Recognition of a DUF3055 protein by an antibody Fv

The surface covered by this antibody Fv consists of a helix rich in acidic side chains, the loop leading into it, part of a second helix, and a nearby strand and turn. It belongs to a DUF3055 domain-containing protein from Kyrpidia, and the sequence shown may be one domain of that protein. All complexes described here are models, and all binding outcomes are predicted from them rather than measured.

Target: MGEHVLFSETEDTRTHFATLDVAGTRFDLAVTYSQHFMGKSIVMCLQTGRASIMDAHDAEDPQRVAQHFGIDDGETATELGHYLTSVLSYPPRGEQF

Starting Fv: VH: EVQLVQSGPELKKPGASVKVSCKASGYTFTTYAINWVRQAPGQGLEWMGWILARTGITTYADDFKGRFVFSLDTSVSTAYLQISSLKAEDTAVYYCERRKPRDNWGQGTLVTVSS VL: DIQVTQSPSSLSASVGDRVTITCITSTDINTALNWYQQKPGKVPKLLISGASTLQPGVPSRFSGSGSGTDFTLTISSLQPEDVATYYCLQIIRAPYTFGQGTKVEIK

Computed backbone of the complex, before any changes:
């Protein structure tokens, strides 16, 4: 392993693709379920190529959703967040895990 | 042509309930949220909250959590605002609004609460 | 909650005057600010969306500018039919917040 490579792995993943009409705005999403992010998933907006690491708790916060997707109205961010909770995982309940 | 047609004026006594309707036409009702906006006599506009027509999920501004309830009947493309335990300070015009994709307002419903 | 402070509360101007109305928000809202006109006895009407986008059918004498926290509605040449109360509204996140309103009158 070279001195510049600190970590490298190839992972087989599932990706969920969705095209949505959210309050009249089109979103083309790719959600990749990876082991590398402690139960969070890679959520990509295919129109912009922007990606964020999210779980369902993150998606419940319309401000986080709005910042990630460049949404300029709370209505759209809230509705997109609601969809994202249906395809993302919640973190496990409990202490110290 | 998009229209939001609201129910007629209401005169109520304190402690009663009222249900304001907002019938939408000219668009796919479940695509866009319905916002509710209050305007007390001689006062400014207050955003009360919204209901997402696709899911029925509601968001209320803090002053409207409790006695104010938004609901839908998607079979007749109608949104509702119910106000329980009416108080004199609830006297206002209540608007429904579809803000996206183009802004459309209902004509307003005057609710008067008087002893 | 995001505070929206609108100024002035009222103004009186002559026909043809330039009128400027300001909204200042307590936090950065990017360009998520709308301007509404409410003529006496009428329902509110959206004039400007996204801080600067003029709505269809709105006279070109109306314009909006600003981003972040400072926003301005300008009427370049006030007309008699512009007598109304004007409101800004932040829509970046719930709860949405109206400014207090600016009542515009003709001298």

Binder residues are marked HC (heavy chain) or LC (light chain) and numbered sequentially along each chain, not by an antibody convention. Unmarked residues are the target's. Each candidate makes one swap in the baseline, the best design so far, and is compared with it.

1. HC K100N, in CDR-H3, is predicted to impair binding severely. The lysine forms a salt bridge with D73 and hydrogen bonds with T76 and the backbone of A23. With asparagine, the model finds no reliable way to place the Fv. A short, neutral amide probably cannot replace a long, charged side chain that links the acidic loop to the neighboring turn. The starting design remains the baseline.

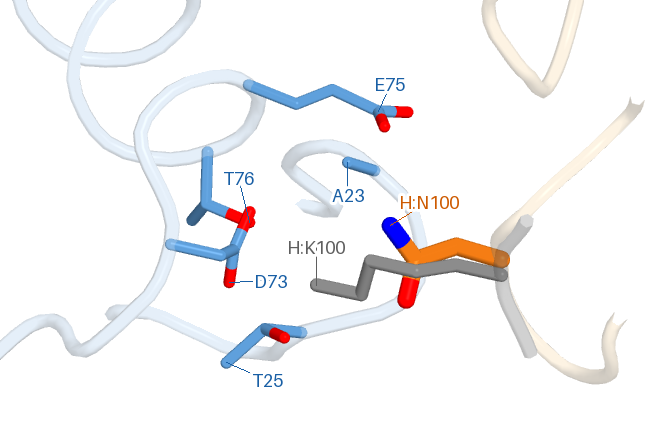
HC K100N overlaid on the baseline pose near A23, D73 and T76, with the old side chain gray, the new one orange and target residues blue. Throughout, dashed lines are the polar contacts of just the one model drawn; the text goes by what most predictions agree on, which may be fewer bonds.

2. With LC Y96L, in CDR-L3, predicted affinity increases. The tyrosine lies against G74 and hydrogen bonds to the backbone of G74 and E75, whereas leucine makes no lasting contact with the target. Meanwhile, LC N30 comes to rest against D72 and forms a hydrogen bond with it. Removing the bulky ring may let the light chain settle more comfortably, although the contacts do not establish the cause. This candidate becomes the baseline.

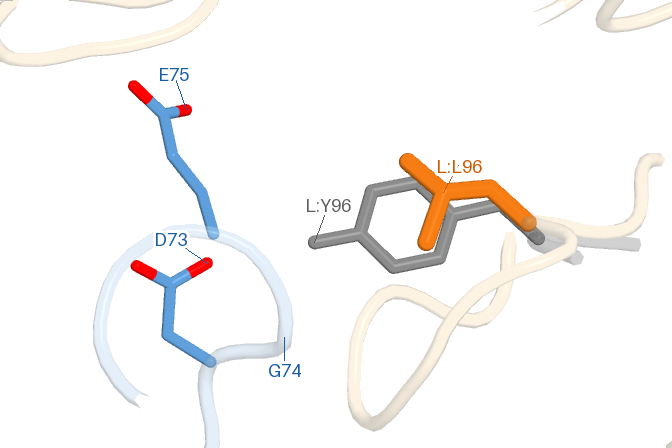
LC Y96L beside target residues D73, G74 and E75.

3. LC R93L, also in CDR-L3, is predicted to be neutral. Arginine touches Q63 and hydrogen bonds to it, while leucine gives up that bond and lies against P62 and Q63. A polar contact and a nonpolar one appear to be worth about the same here. The baseline keeps arginine.

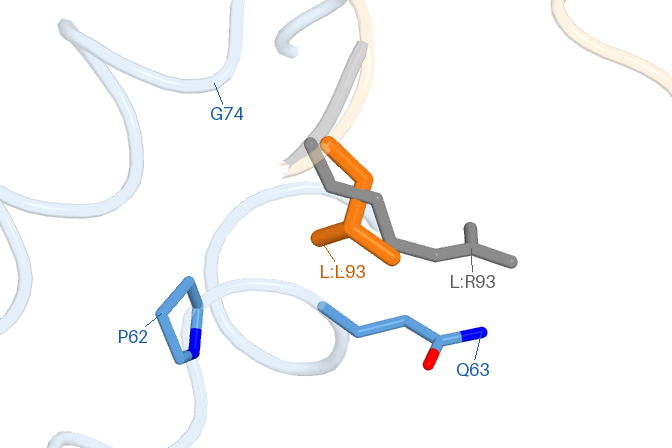
LC R93L with target residues P62, Q63 and G74.

4. The calculation strongly disfavors HC W50H, in CDR-H2. Tryptophan covers G74, E75 and T78 at the start of the acidic helix, and the histidine variant yields no dependable model of the complex. Because glycine has no side chain, it exposes backbone on which a broad, flat ring can lie. Histidine is probably too small to cover this patch, and the swap is dropped.

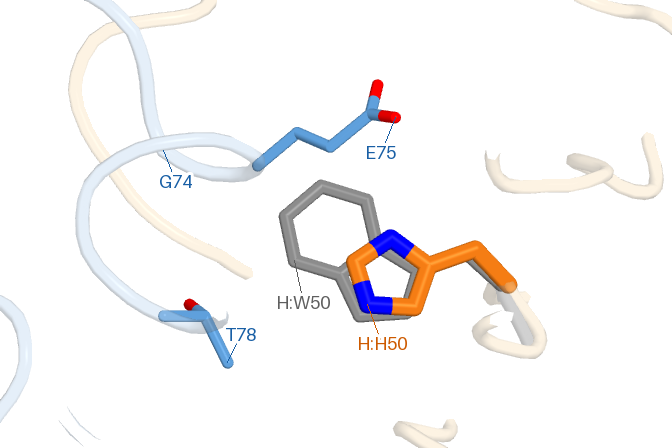
HC W50H superimposed on the baseline pose, with G74, E75 and T78.

5. HC L52F, in the same loop, is expected to help. Leucine contacts E79, but phenylalanine extends across E75, T78, E79 and H82. Nearby, HC Y32 gains a hydrogen bond to D21, and HC N35 gains one to E75. In exchange, HC Y32 leaves G24, HC A33 loses its backbone hydrogen bond to E75, and HC K100 trades its hydrogen bond to A23 for simple contact. The wider coverage of the helix plausibly explains the gain, since even glutamates offer nonpolar stems to an aromatic ring. The swap joins LC Y96L in the baseline.

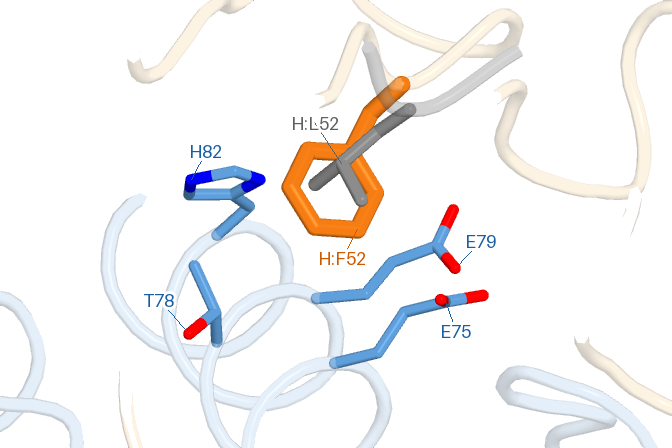
HC L52F alongside target residues E75, T78, E79 and H82.

6. LC I92P, in CDR-L3, leaves predicted affinity essentially unchanged. In the baseline this position hydrogen bonds to G74, backbone to backbone. Proline preserves the bond, which points to the binder's carbonyl as the partner, because proline has no amide hydrogen. LC N30 loses its hold on D72 at no evident cost, casting doubt on that contact as the source of the gain in candidate 2. Isoleucine stays.

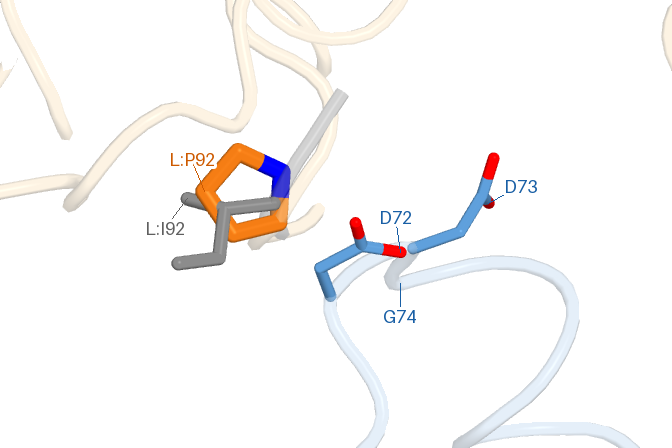
LC I92P near target residues D72, D73 and G74.

7. Predicted affinity decreases with HC R99G, in CDR-H3. Arginine forms a salt bridge with E75, which glycine only grazes. E75 also loses its contacts with HC N35 and HC K100, and the bond between HC Y32 and D21 disappears. CDR-H1 picks up other contacts with A23, G24 and E75, but these apparently do not make up for removing the glutamate's positive partner. The baseline stands.

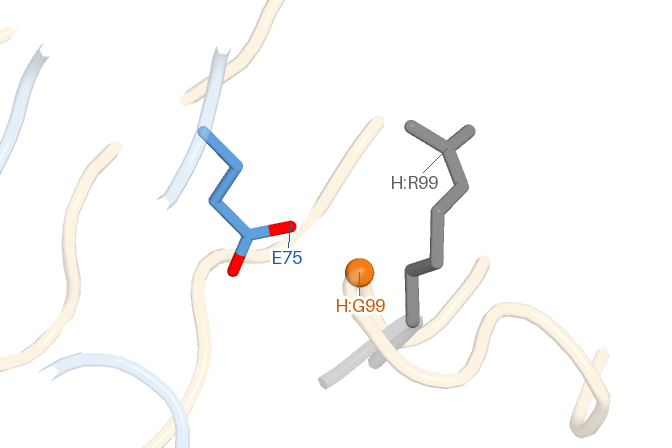
HC R99G and target residue E75.

8. HC W50L is predicted to be highly deleterious. Of the patch that tryptophan covers, leucine retains E75 but lets go of G74 and T78, and HC Y32 loses its bond to D21. Taken with the histidine result, this suggests that neither a small ring nor a nonpolar branch can stand in for the full breadth of the indole. Tryptophan is retained.

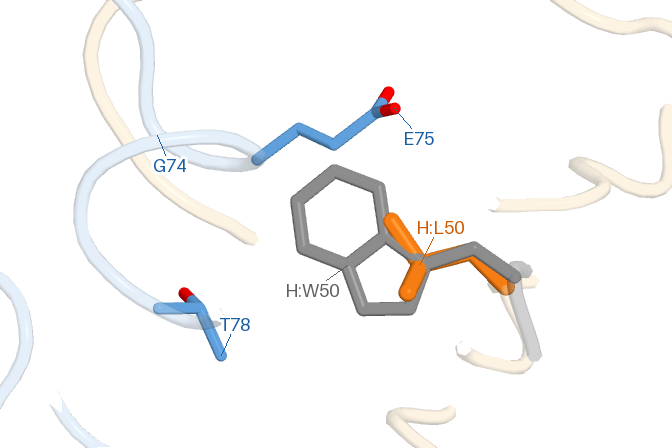
HC W50L with target residues G74, E75 and T78.

9. HC T31Y, in CDR-H1, is expected neither to help nor to hurt. Threonine is only marginally in touch with D21 and E79, and tyrosine merely brushes E79. At this fringe of the interface, the added ring seems to find little to lie against. The swap is not carried forward.

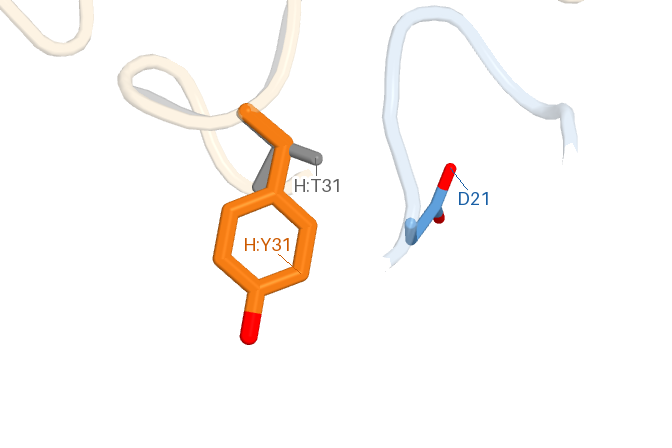
HC T31Y and target residue D21.

10. The calculation is indifferent to LC I91P, in CDR-L3. Both isoleucine and proline make a main-chain hydrogen bond with G74, and the contacts between LC N30 and D72 again vanish without a clear penalty. Like its neighbor, this position seems to contribute chiefly through its backbone. The baseline is unchanged.

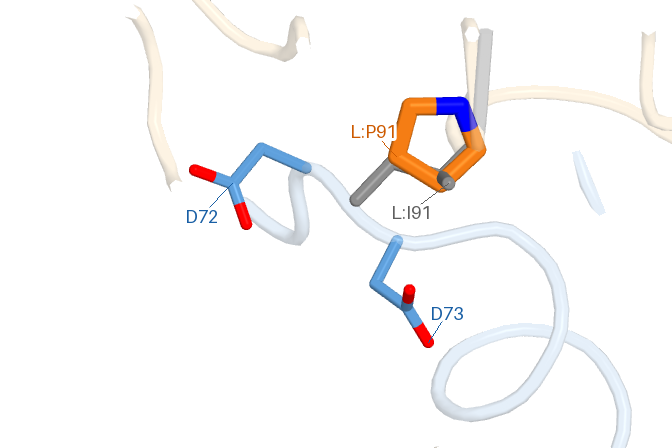
LC I91P beside target residues D72 and D73.

11. HC N35L, in CDR-H1, is expected to hurt. Asparagine hydrogen bonds to E75, whereas leucine, similar in size but nonpolar, hardly reaches it. HC Y32 also loses its bond to D21, and HC K100 no longer rests against D73. The likely cost is the removal of a well-placed hydrogen bond donor from the carboxylate. The swap is set aside.

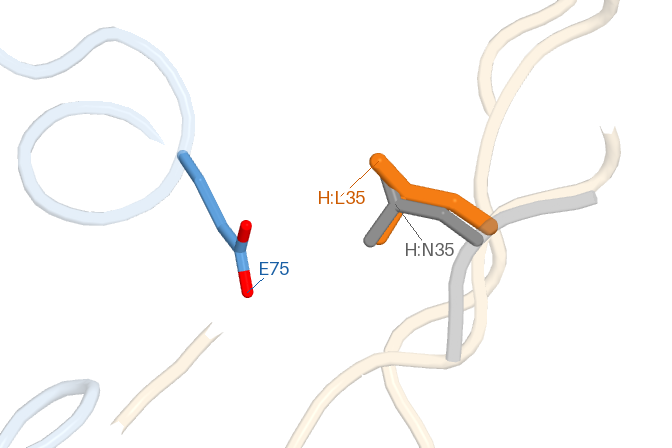
HC N35L and target residue E75.

12. HC N35K is predicted to impair binding. Although lysine could in principle pair with E75, it makes no stable contact with the target, so the asparagine's hydrogen bond goes unreplaced. HC K100 regains its bond to the backbone of A23, but HC Y32 loses its bond to D21. Lysine may be too long for this site, where HC R99 already supplies a positive charge. The baseline keeps asparagine.

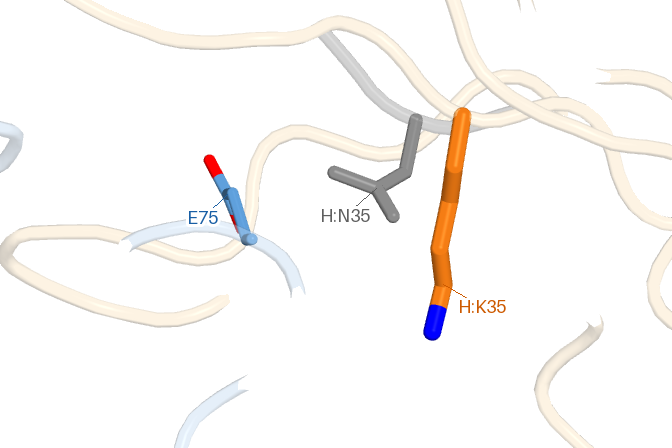
HC N35K and target residue E75.

13. For LC I92S, the predicted effect is negligible. Serine maintains the backbone hydrogen bond with G74, and LC N30 loses its close fit against D72 while keeping its hydrogen bond. The bulk of isoleucine therefore appears dispensable, but serine offers no advantage and is not adopted.

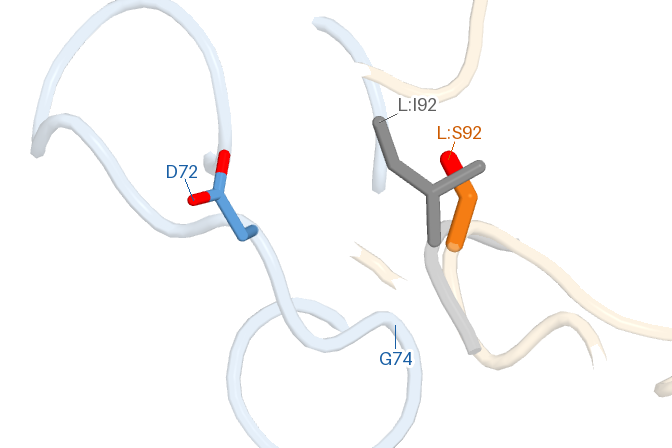
LC I92S near target residues D72 and G74.

14. Predicted affinity decreases sharply with HC P101I, in CDR-H3. Proline only skims A23 and G24, yet with isoleucine the model cannot settle on a trustworthy complex. Such faint contacts do not explain the result. Proline restricts the backbone, and it may hold the loop so that HC R99 and HC K100 face the target. It stays in the baseline.

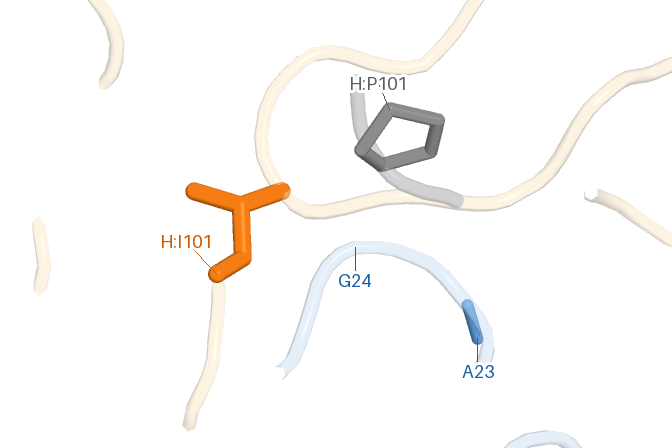
HC P101I laid over the baseline pose, with A23 and G24.

15. LC I92V is predicted to be neutral. Valine, one carbon smaller than isoleucine, keeps the backbone hydrogen bond with G74. Together with proline and serine, it supports the view that the side chain matters little here. The baseline is retained.

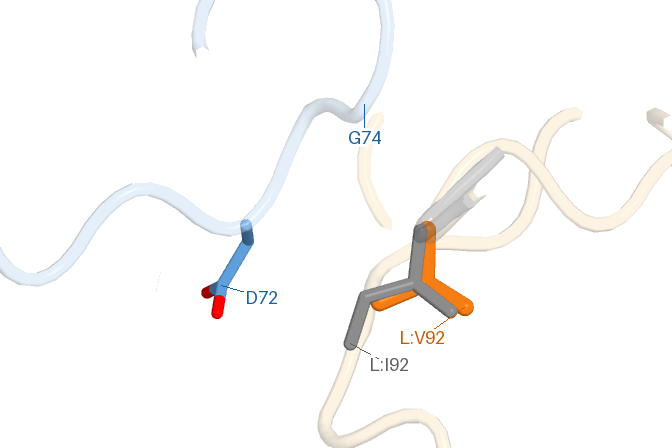
LC I92V with target residues D72 and G74.

The best design overall is candidate 5, which carries LC Y96L and HC L52F. It is predicted to bind far better than the starting Fv, and its interface is modeled with confidence.

Final Fv: VH: EVQLVQSGPELKKPGASVKVSCKASGYTFTTYAINWVRQAPGQGLEWMGWIFARTGITTYADDFKGRFVFSLDTSVSTAYLQISSLKAEDTAVYYCERRKPRDNWGQGTLVTVSS VL: DIQVTQSPSSLSASVGDRVTITCITSTDINTALNWYQQKPGKVPKLLISGASTLQPGVPSRFSGSGSGTDFTLTISSLQPEDVATYYCLQIIRAPLTFGQGTKVEIK

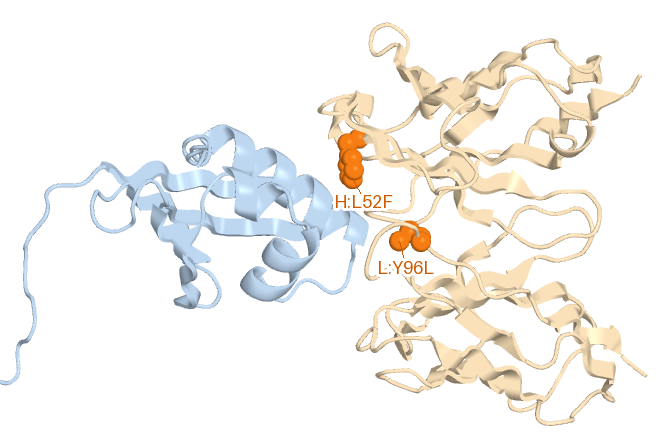
The whole final complex, with the target pale blue, the binder pale orange and side chains that differ from the start as orange spheres.

For this target, the predictions favor broad aromatic cover on the acidic helix: tryptophan at HC 50 over G74, E75 and T78, and phenylalanine at HC 52 reaching toward E79 and H82. They also favor well-placed polar partners for the carboxylates, with arginine at HC 99 and asparagine at HC 35 engaging E75, and lysine at HC 100 beside D73. Proline at HC 101 is preferred, probably for loop shape.

On the light chain, leucine is favored over tyrosine at LC 96. LC 91 and LC 92 meet G74 through their backbones and tolerate the swaps tried, as do LC 93 and HC 31. The changes the calculations advise against are shrinking HC W50, removing the charge from HC R99 or HC K100, putting a nonpolar or long side chain in place of HC N35, and loosening CDR-H3 at HC P101.